# Swapping Side Chains on a Nanobody Against a DUF4404 Protein

The target is a DUF4404 family protein from Chloroflexota, a phylum of bacteria. The sequence used here may be only one domain of it. The binder is a nanobody, a single antibody domain that reaches its target mainly through three loops, CDR1, CDR2 and CDR3. Every structure and every outcome described below was computed by a structure prediction model; nothing was measured in the lab, and whether any of these designs really binds is unknown.

Target sequence: MADYKTLLQQLEGDLSKLAAASLDEDSRELVEGMREDIQDVLSSEAVPGFFSQRLSFFAMEFEADHPQLTALANQVINALSNMGI

The site lies on helices and has two characters. One part is rich in acid: Asp26, Glu29, Glu32, Glu36 and Asp37, with Leu30 and Gly33 among them. The other is more mixed, with Phe50, Phe57 and Met60 offering greasy surface beside Gln53, Ser56 and the positively charged Arg54.

Starting nanobody: QVQLVESGGGPVEAGGSLRLSCAASGRAAGILAMAWFRQAPGKEREFLSVLNRLDNSVSIADSVKGRFTMSRDPAKITVYLQMNGLKPEDTAVYYCAAAFYYDEDRAPDPSFYDDWGQGTQVTVSS

In silico complex, binder last:
């Protein structure tokens, strides 16, 4: 069973690579916002109650263009759900 | 940050209609909740409606249900408030508000929202 912190570290790494790519303004905003949210969770070791909802929105917005990225986001969502978050 | 700009207000006769718009810009891509409130002079802000951008559902306050409807633009981060059957008691400044997550229980509370527009005046004459 993958630890949610490990999944978040993987997701942040993939987002960092995507942030270096050519993105439209809205997509760049979503990527950078999610990176900040993940970094906050990893540094504080606390998961805000709204975090799963923001992951779900992110996955929905990137589903068509970045299916591997959204699959990882959904794995985080599932891991958080199993923790009761 | 997020900038919200309301438009479409103005004078209208009782029984008339207006359509308000609220356009979001800046760091707006992550907005999950957009809401309409109004504030009459000397009163607290009154919740009117909220749209959940994750599932596109809309909740309307009972006080205006049947007269007001809320919708969104499919291509922009913009919401609308269609107001029909306007009455003098609808006279108020109408505000757009936004938050980065949706919470059904907190949506009617103005303190839930992080960003607000400057408001647009609606004045309904008898």
């Amino acid at each position: 069973m993958a630890d949610y912190k490990t999944l978040l570290q993987q997701l942040e790494g993939d987002l960092s690579k995507l942030a270096a790519a050519s993105l439209d303004e809205d997509s760049r905003e979503l990527v950078e916002g999610m990176r900040e949210d993940i970094q906050d969770v990893l540094s504080s070791e606390a998961v805000p109650g709204f975090f799963s909802q923001r992951l779900s929105f992110f996955a929905m917005e990137f589903e068509a263009d970045h299916p591997q990225l959204t699959a990882l986001a959904n794995q985080v969502i599932n891991a958080l759900s199993n923790m009761g978050i | 940050q997020v900038q919200l700009v309301e438009s479409g207000g103005g004078p209208v006769e009782a029984g008339g209609s207006l359509r308000l718009s609220c356009a979001a810009s800046g760091r707006a891509a992550g907005i999950l909740a957009m809401a309409w409130f109004r504030q009459a002079p000397g009163k607290e802000r009154e919740f009117l409606s909220v749209l959940n951008r994750l599932d596109n559902s809309v909740s309307i306050a009972d006080s205006v249900k049947g007269r007001f409807t809320m919708s969104r633009d499919p291509a922009k981060i913009t919401v609308y408030l269609q107001m029909n059957g306007l009455k003098p008691e609808d006279t108020a400044v109408y505000y757009c508000a936004a938050a980065f997550y949706y919470d059904e229980d907190r949506a009617p509370d103005p303190s839930f929202y992080d960003d607000w527009g400057q408001g647009t005046q609606v004045t309904v004459s008898s």

Residues are numbered straight along each chain. In the starting model, CDR1 of the nanobody lay over both parts: Arg27 and Ala29 rested on Glu29, Ala29 also touched Asp26 and Leu30, and Leu32 sat against Gln53 and Phe57. In CDR2, Leu54 covered Ser56, Phe57 and Met60. In CDR3, Tyr101 packed against Phe50, while the backbones of Phe100 and Tyr102 hydrogen-bonded to Arg54 and Gln53. Each mutant below was compared with the working design, the best version so far.

## Alanine 29 to proline, phenylalanine 100 to arginine

The first mutant changed alanine 29 to proline in CDR1 and phenylalanine 100 to arginine in CDR3. Together, the substitutions were predicted to be strongly helpful, and both were carried forward. Pro29 kept the contacts of the alanine, with Asp26, Glu29 and Leu30. Arg100 kept the backbone hydrogen bond to Arg54 and added a salt bridge with Asp37, though it also sat close to the like charge of Arg54. Arg27 gained a salt bridge with Glu36. The extra charge pairing probably helped, but the pair was not separated.

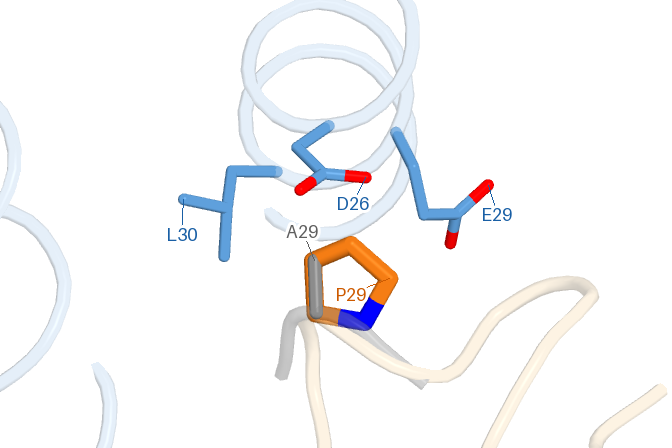
Alanine 29 to proline near target residues Asp26, Glu29 and Leu30, with the old side chain in gray, the new one in orange and the target in blue. Each close-up shows one of several predicted models, with close polar atoms joined by dashes; a bond that most other predictions lack is treated as absent in the text.

## Proline 29 to tyrosine, arginine 100 to aspartate

The next mutant put tyrosine at position 29 and aspartate at position 100. It ranked far lower than the working design, which stayed as it was. Pro29 had been resting on Asp26, Glu29 and Leu30, and Arg100 had been paired with Asp37. The model placed neither new residue with confidence, so there are no new contacts to compare. An aspartate facing Asp37 would set negative against negative, a likely part of the problem, but tyrosine 29 may share the blame.

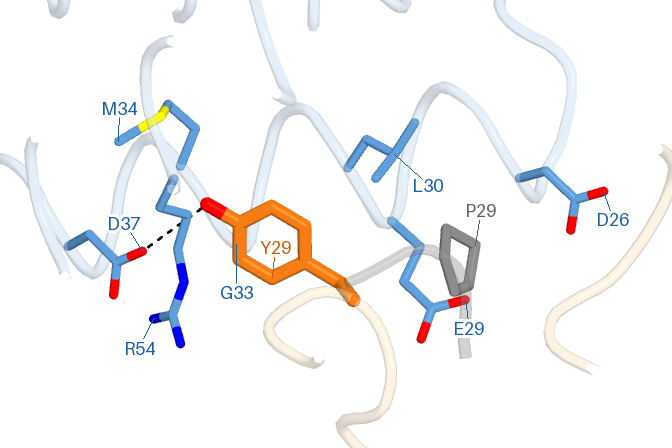
Proline 29 to tyrosine, shown with target residues including Asp26, Glu29, Leu30 and Asp37.

## Glycine 26 to proline, arginine 100 to lysine

Here glycine 26, at the start of CDR1, became proline, and arginine 100 became lysine. The calculation strongly disfavored the pair, and neither was kept. Gly26 had made no steady contact with the target, whereas Arg100 held its salt bridge with Asp37 and lay against Arg54. Neither replacement was confidently placed. Lysine keeps the positive charge, so loss of charge cannot be the explanation; the contacts do not show which substitution did the damage.

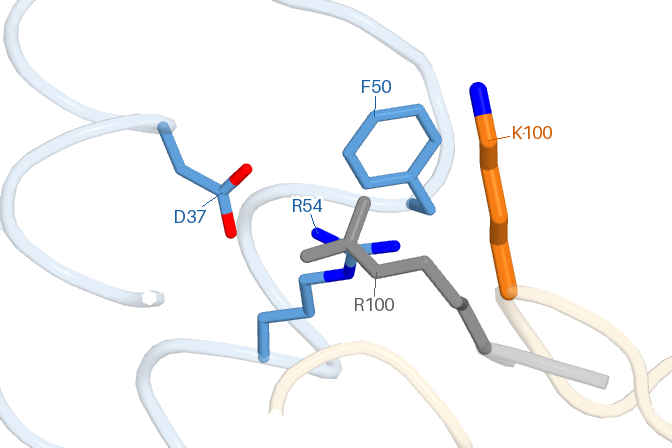
Arginine 100 to lysine, with target residues Asp37, Phe50 and Arg54.

## Leucine 32 to glycine, tyrosine 101 to phenylalanine

This mutant trimmed leucine 32 in CDR1 to glycine and removed the hydroxyl of tyrosine 101 in CDR3 by making it phenylalanine. The two together were predicted to be severely damaging and were dropped. Leu32 had covered Gln53 and Phe57, and Tyr101 had packed on Phe50. The new residues had no reliable position in the model. Glycine has no side chain to cover Phe57, which may account for some of the loss, though the effect of phenylalanine 101 remains unseparated.

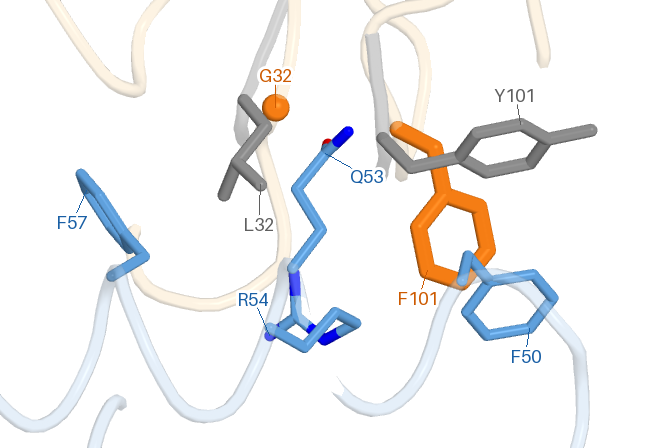
Leucine 32 to glycine and tyrosine 101 to phenylalanine, laid onto the earlier design's pose near Phe50, Gln53, Arg54 and Phe57.

## Glycine 30 to asparagine

A single substitution came next, glycine 30 to asparagine in CDR1. It was predicted to boost binding and joined the working design. Glycine had offered only its backbone, hydrogen-bonded to Arg54. Asn30 kept that bond, and its side chain added hydrogen bonds to the backbone of Glu29 and to Arg54. Arg100 stopped packing on Arg54 in the same model. The likeliest reason for the gain is that a small polar side chain could form hydrogen bonds that glycine cannot.

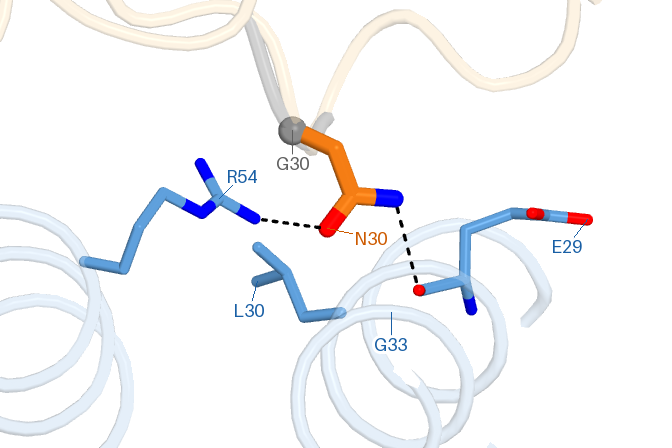
Glycine 30 to asparagine beside target residues Glu29, Leu30, Gly33 and Arg54.

## Arginine 100 to serine, tyrosine 101 to methionine

Two CDR3 neighbors changed at once: arginine 100 to serine and tyrosine 101 to methionine. The mutant ranked far below the working design and was set aside. Met101 still packed on Phe50, as the tyrosine had. Ser100, however, only grazed Arg54, and both the salt bridge with Asp37 and the backbone hydrogen bond to Arg54 were gone. Serine is short and uncharged, so the missing charge pair is a reasonable suspect, although methionine cannot be cleared.

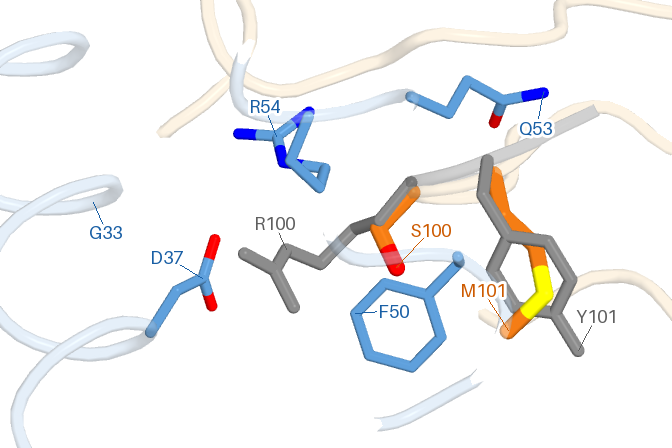
Arginine 100 to serine and tyrosine 101 to methionine, with target residues including Asp37, Phe50 and Arg54.

## Arginine 27 to tyrosine, tyrosine 102 to histidine

In this mutant, arginine 27 of CDR1 became tyrosine and tyrosine 102 of CDR3 became histidine. The combination was predicted to be very harmful, and the working design was unchanged. Arg27 had been forming salt bridges with Glu29 and Glu36, while Tyr102 had used its backbone to hydrogen-bond to Gln53. Neither new side chain settled into a trustworthy place. Tyrosine lacks the positive charge that paired with those two glutamates, which may explain part of the drop.

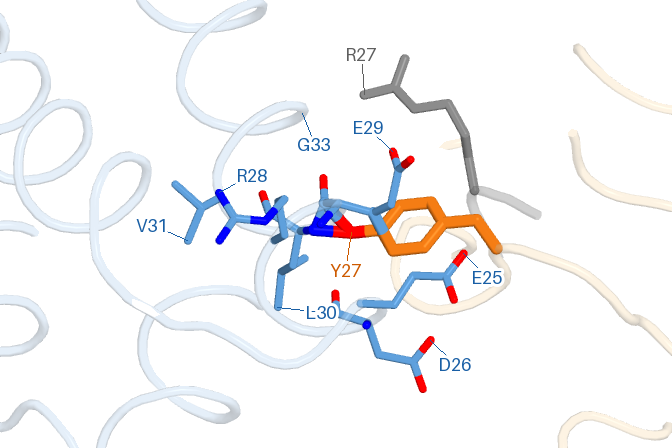
Arginine 27 to tyrosine near the target's acidic helix, including Asp26, Glu29 and Leu30.

## Arginine 53 to serine

Arginine 53, in CDR2, was changed to serine on its own. The calculation disfavored this heavily, and arginine stayed. Its side chain had been lying against Phe57; the serine had no confident position. Because this was the only change, the predicted loss belongs to it. Serine is much shorter and probably cannot cover Phe57 as arginine did.

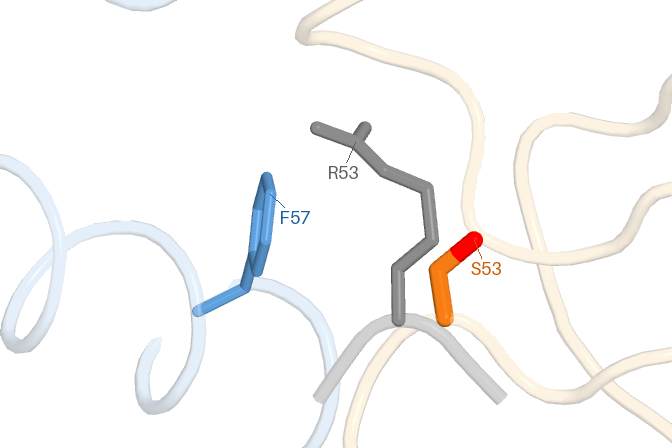
Arginine 53 to serine, with target residue Phe57.

## Alanine 33 to serine, tyrosine 101 to asparagine

This mutant paired alanine 33 to serine in CDR1 with tyrosine 101 to asparagine in CDR3. The pair was predicted to be advantageous, and both substitutions entered the working design. Residue 33 made no steady target contact before or after. Asn101 still packed on Phe50, now joined there by Asp103, and Arg100 again rested on Arg54. Asn30 lost its side-chain hydrogen bond to Arg54. The smaller asparagine may have left room for its neighbors, but the credit cannot be divided between the two changes.

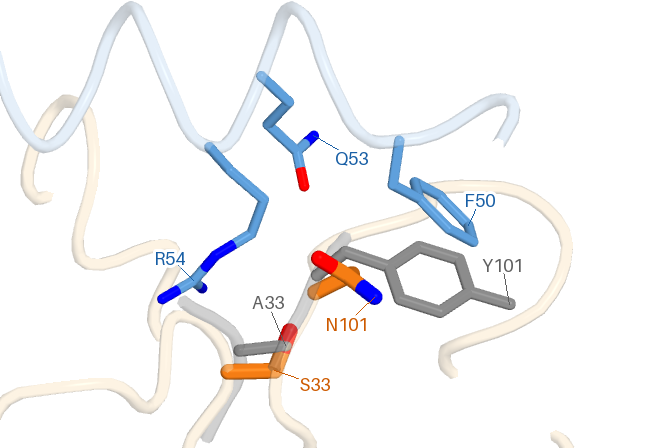
Tyrosine 101 to asparagine and alanine 33 to serine, with target residues Phe50, Gln53 and Arg54.

## Asparagine 30 to glycine, tyrosine 102 to phenylalanine

Position 30 went back to glycine here, while tyrosine 102 became phenylalanine. The mutant ranked lower than the working design, and asparagine and tyrosine were retained. Phe102 kept the backbone hydrogen bond to Gln53. Gly30 lost its hydrogen bonds to Glu29 and Arg54 and was left with a faint touch on Leu30, while Arg27 gained packing on Glu29. Losing the polar side chain at position 30 fits the earlier gain from adding it, though phenylalanine 102 could also have contributed.

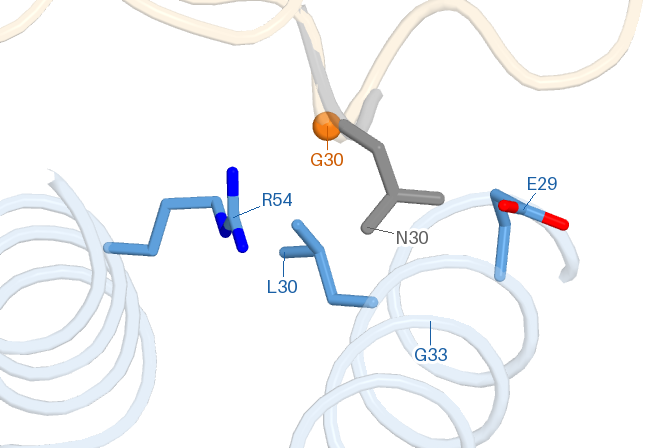
Asparagine 30 to glycine, with target residues Glu29, Leu30, Gly33 and Arg54.

## Valine 58 to threonine, asparagine 101 to tyrosine

Valine 58 in CDR2 became threonine, and asparagine 101 returned to tyrosine. Together they were predicted to diminish binding, so neither was adopted. Residue 58 had no steady target contact in either form. Tyr101 reached both Phe50 and Arg54, and Asn30 regained its side-chain hydrogen bond to Arg54, but Arg100 lost its backbone hydrogen bond to Arg54 and its packing there. Perhaps the bulkier tyrosine crowded Arg100; threonine's share is unknown.

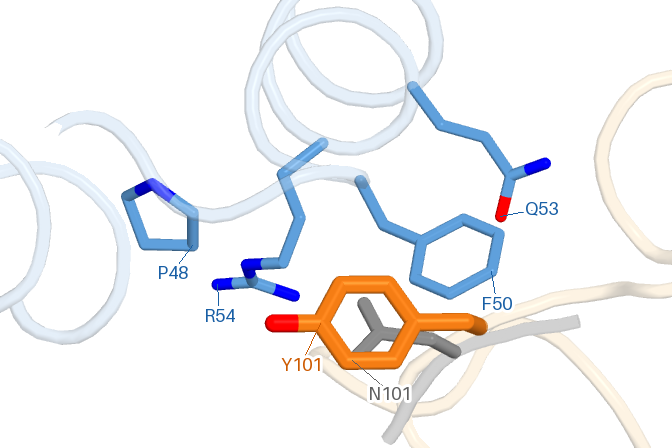
Asparagine 101 to tyrosine, shown with target residues Pro48, Phe50, Gln53 and Arg54.

## Proline 29 to leucine

Proline 29 alone was changed to leucine. This was predicted to be badly damaging, and proline remained. The contacts give little warning: Leu29 still touched Asp26, Glu29 and Leu30, and the backbones of residues 28 and 29 gained hydrogen bonds to Glu29. Asn30 also gained one to Arg54. The one loss was Arg27's salt bridge with Glu29. That may matter, but it hardly seems enough to explain so large a fall; proline's stiffness may also have helped hold the loop.

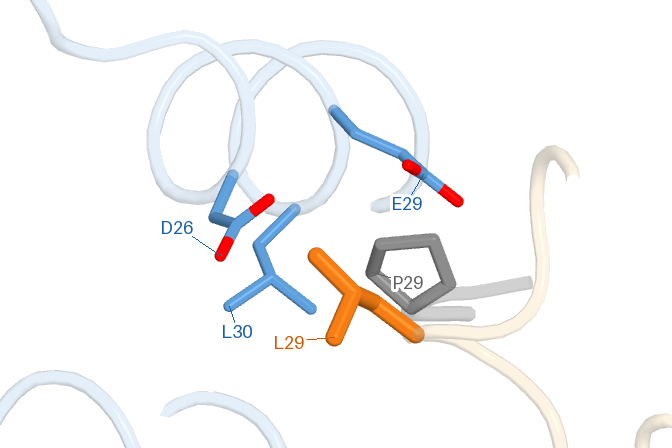
Proline 29 to leucine against target residues Asp26, Glu29 and Leu30.

## Arginine 53 to glutamine, arginine 100 to leucine

Two arginines were replaced together, residue 53 by glutamine and residue 100 by leucine. The result was ranked far lower and not carried forward. Arg53 had made only light contact with Phe57, and Gln53 of the binder touched Phe57 and Met60 just as lightly. Arg100 had paired with Asp37, hydrogen-bonded through its side chain to the backbone of Gly33, and packed on Arg54. Leu100 kept only the backbone hydrogen bond to Arg54. An uncharged leucine cannot pair with Asp37, a probable contributor.

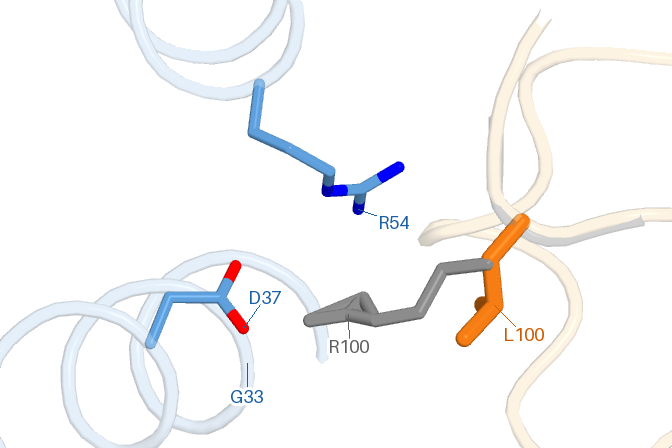
Arginine 100 to leucine, with target residues Gly33, Asp37 and Arg54.

## Proline 29 to tyrosine, alone

Tyrosine was tried at position 29 again, this time without a partner. It was predicted to be highly damaging by itself, and proline was kept. Pro29 had been nestled against Asp26, Glu29 and Leu30, whereas the tyrosine had no dependable placement. Its larger ring may simply not fit where the compact proline sat.

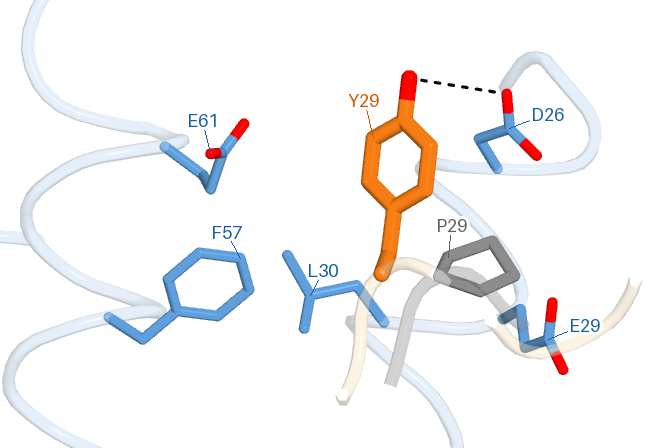
Proline 29 to tyrosine as a single substitution, with target residues including Asp26, Glu29 and Leu30.

## Isoleucine 31 to tyrosine

The substitution of isoleucine 31 by tyrosine, in the middle of CDR1, was also a single change. The calculation disfavored it strongly, and isoleucine stayed. Ile31 had made only slight contact with Phe57; Tyr31 brushed Arg54 instead, and Arg100 no longer packed on Arg54. These small shifts do not fully account for the size of the drop, though tyrosine's bulk may have disturbed the loop.

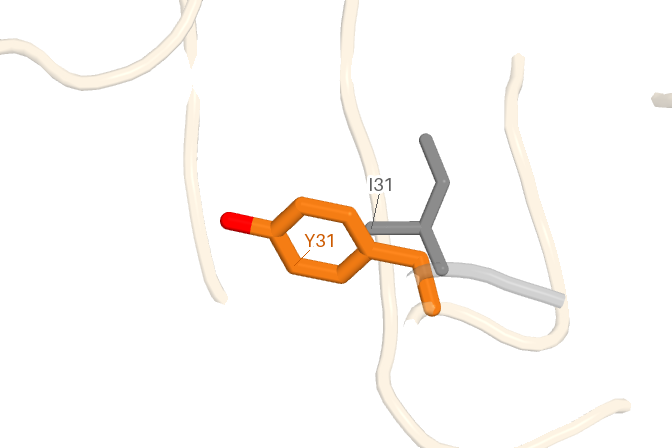
Isoleucine 31 to tyrosine in CDR1, with no target residue close enough to be drawn.

## Glycine 26 to asparagine, arginine 27 to lysine

The final mutant changed glycine 26 to asparagine and its neighbor arginine 27 to lysine. The pair was predicted to be extremely harmful and was rejected. Gly26 had lightly touched Glu29, and Arg27 had formed salt bridges with Glu29 and Glu36. Neither replacement was placed with confidence. Since lysine is also positively charged, charge alone does not explain the result, and the two substitutions cannot be told apart.

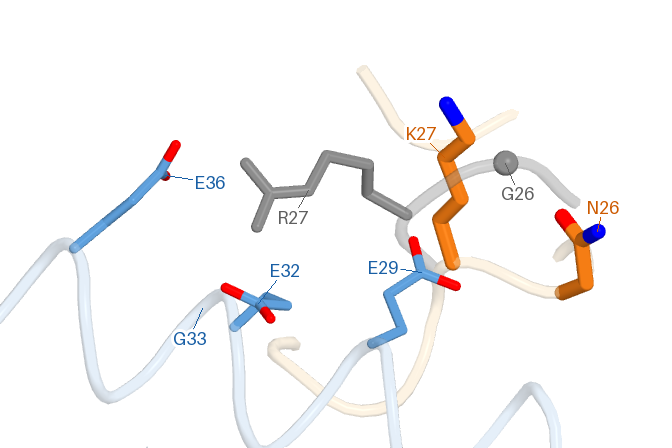
Arginine 27 to lysine and glycine 26 to asparagine, with target residues Glu29, Glu32, Gly33 and Glu36.

## The best design

The best design was therefore the one reached with alanine 33 to serine and tyrosine 101 to asparagine, on top of proline 29, arginine 100 and asparagine 30. It ranked far above the starting nanobody, and its interface was modelled with confidence.

Final nanobody: QVQLVESGGGPVEAGGSLRLSCAASGRAPNILSMAWFRQAPGKEREFLSVLNRLDNSVSIADSVKGRFTMSRDPAKITVYLQMNGLKPEDTAVYYCAAARNYDEDRAPDPSFYDDWGQGTQVTVSS

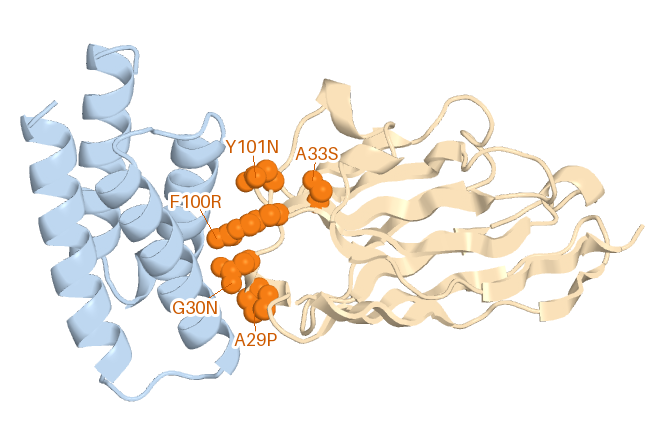
The whole final complex, with the target in pale blue, the binder in pale orange and the side chains that differ from the start as orange spheres.

## What this target wants from a binder

The predictions favor positive charge facing the acidic helix. Arginine 27 pairs with Glu29 and Glu36, and arginine 100 with Asp37. Every replacement tried at either position, lysine included, ranked far lower, but always alongside another change, so the preference for arginine is likely rather than proven.

Between them, position 29 favors compact proline: tyrosine and leucine each fared far worse alone. Position 30 favors asparagine, whose side chain can hydrogen-bond to the backbone of Glu29; that gain came from a single substitution.

Over the greasier surface, leucine 32 and leucine 54 cover Phe57, with leucine 54 also reaching Met60. Glycine at 32 did badly in a pair, and leucine 54 was never varied. Arginine 53 is worth keeping, since serine alone was strongly disfavored, and so is isoleucine 31, despite its slight contact. At position 101, facing Phe50, small polar asparagine looks better than tyrosine, though partner changes blur that comparison. Tyrosine 102 holds Gln53 through its backbone, and its side chain's role is unresolved.

What to avoid, on these predictions, is negative charge near Asp37, bulk at positions 29 and 31, and changes to glycine 26, with the caution that both of those tried came with a partner. Similar contacts are also no guarantee: leucine 29 kept its neighbors and still ranked far lower.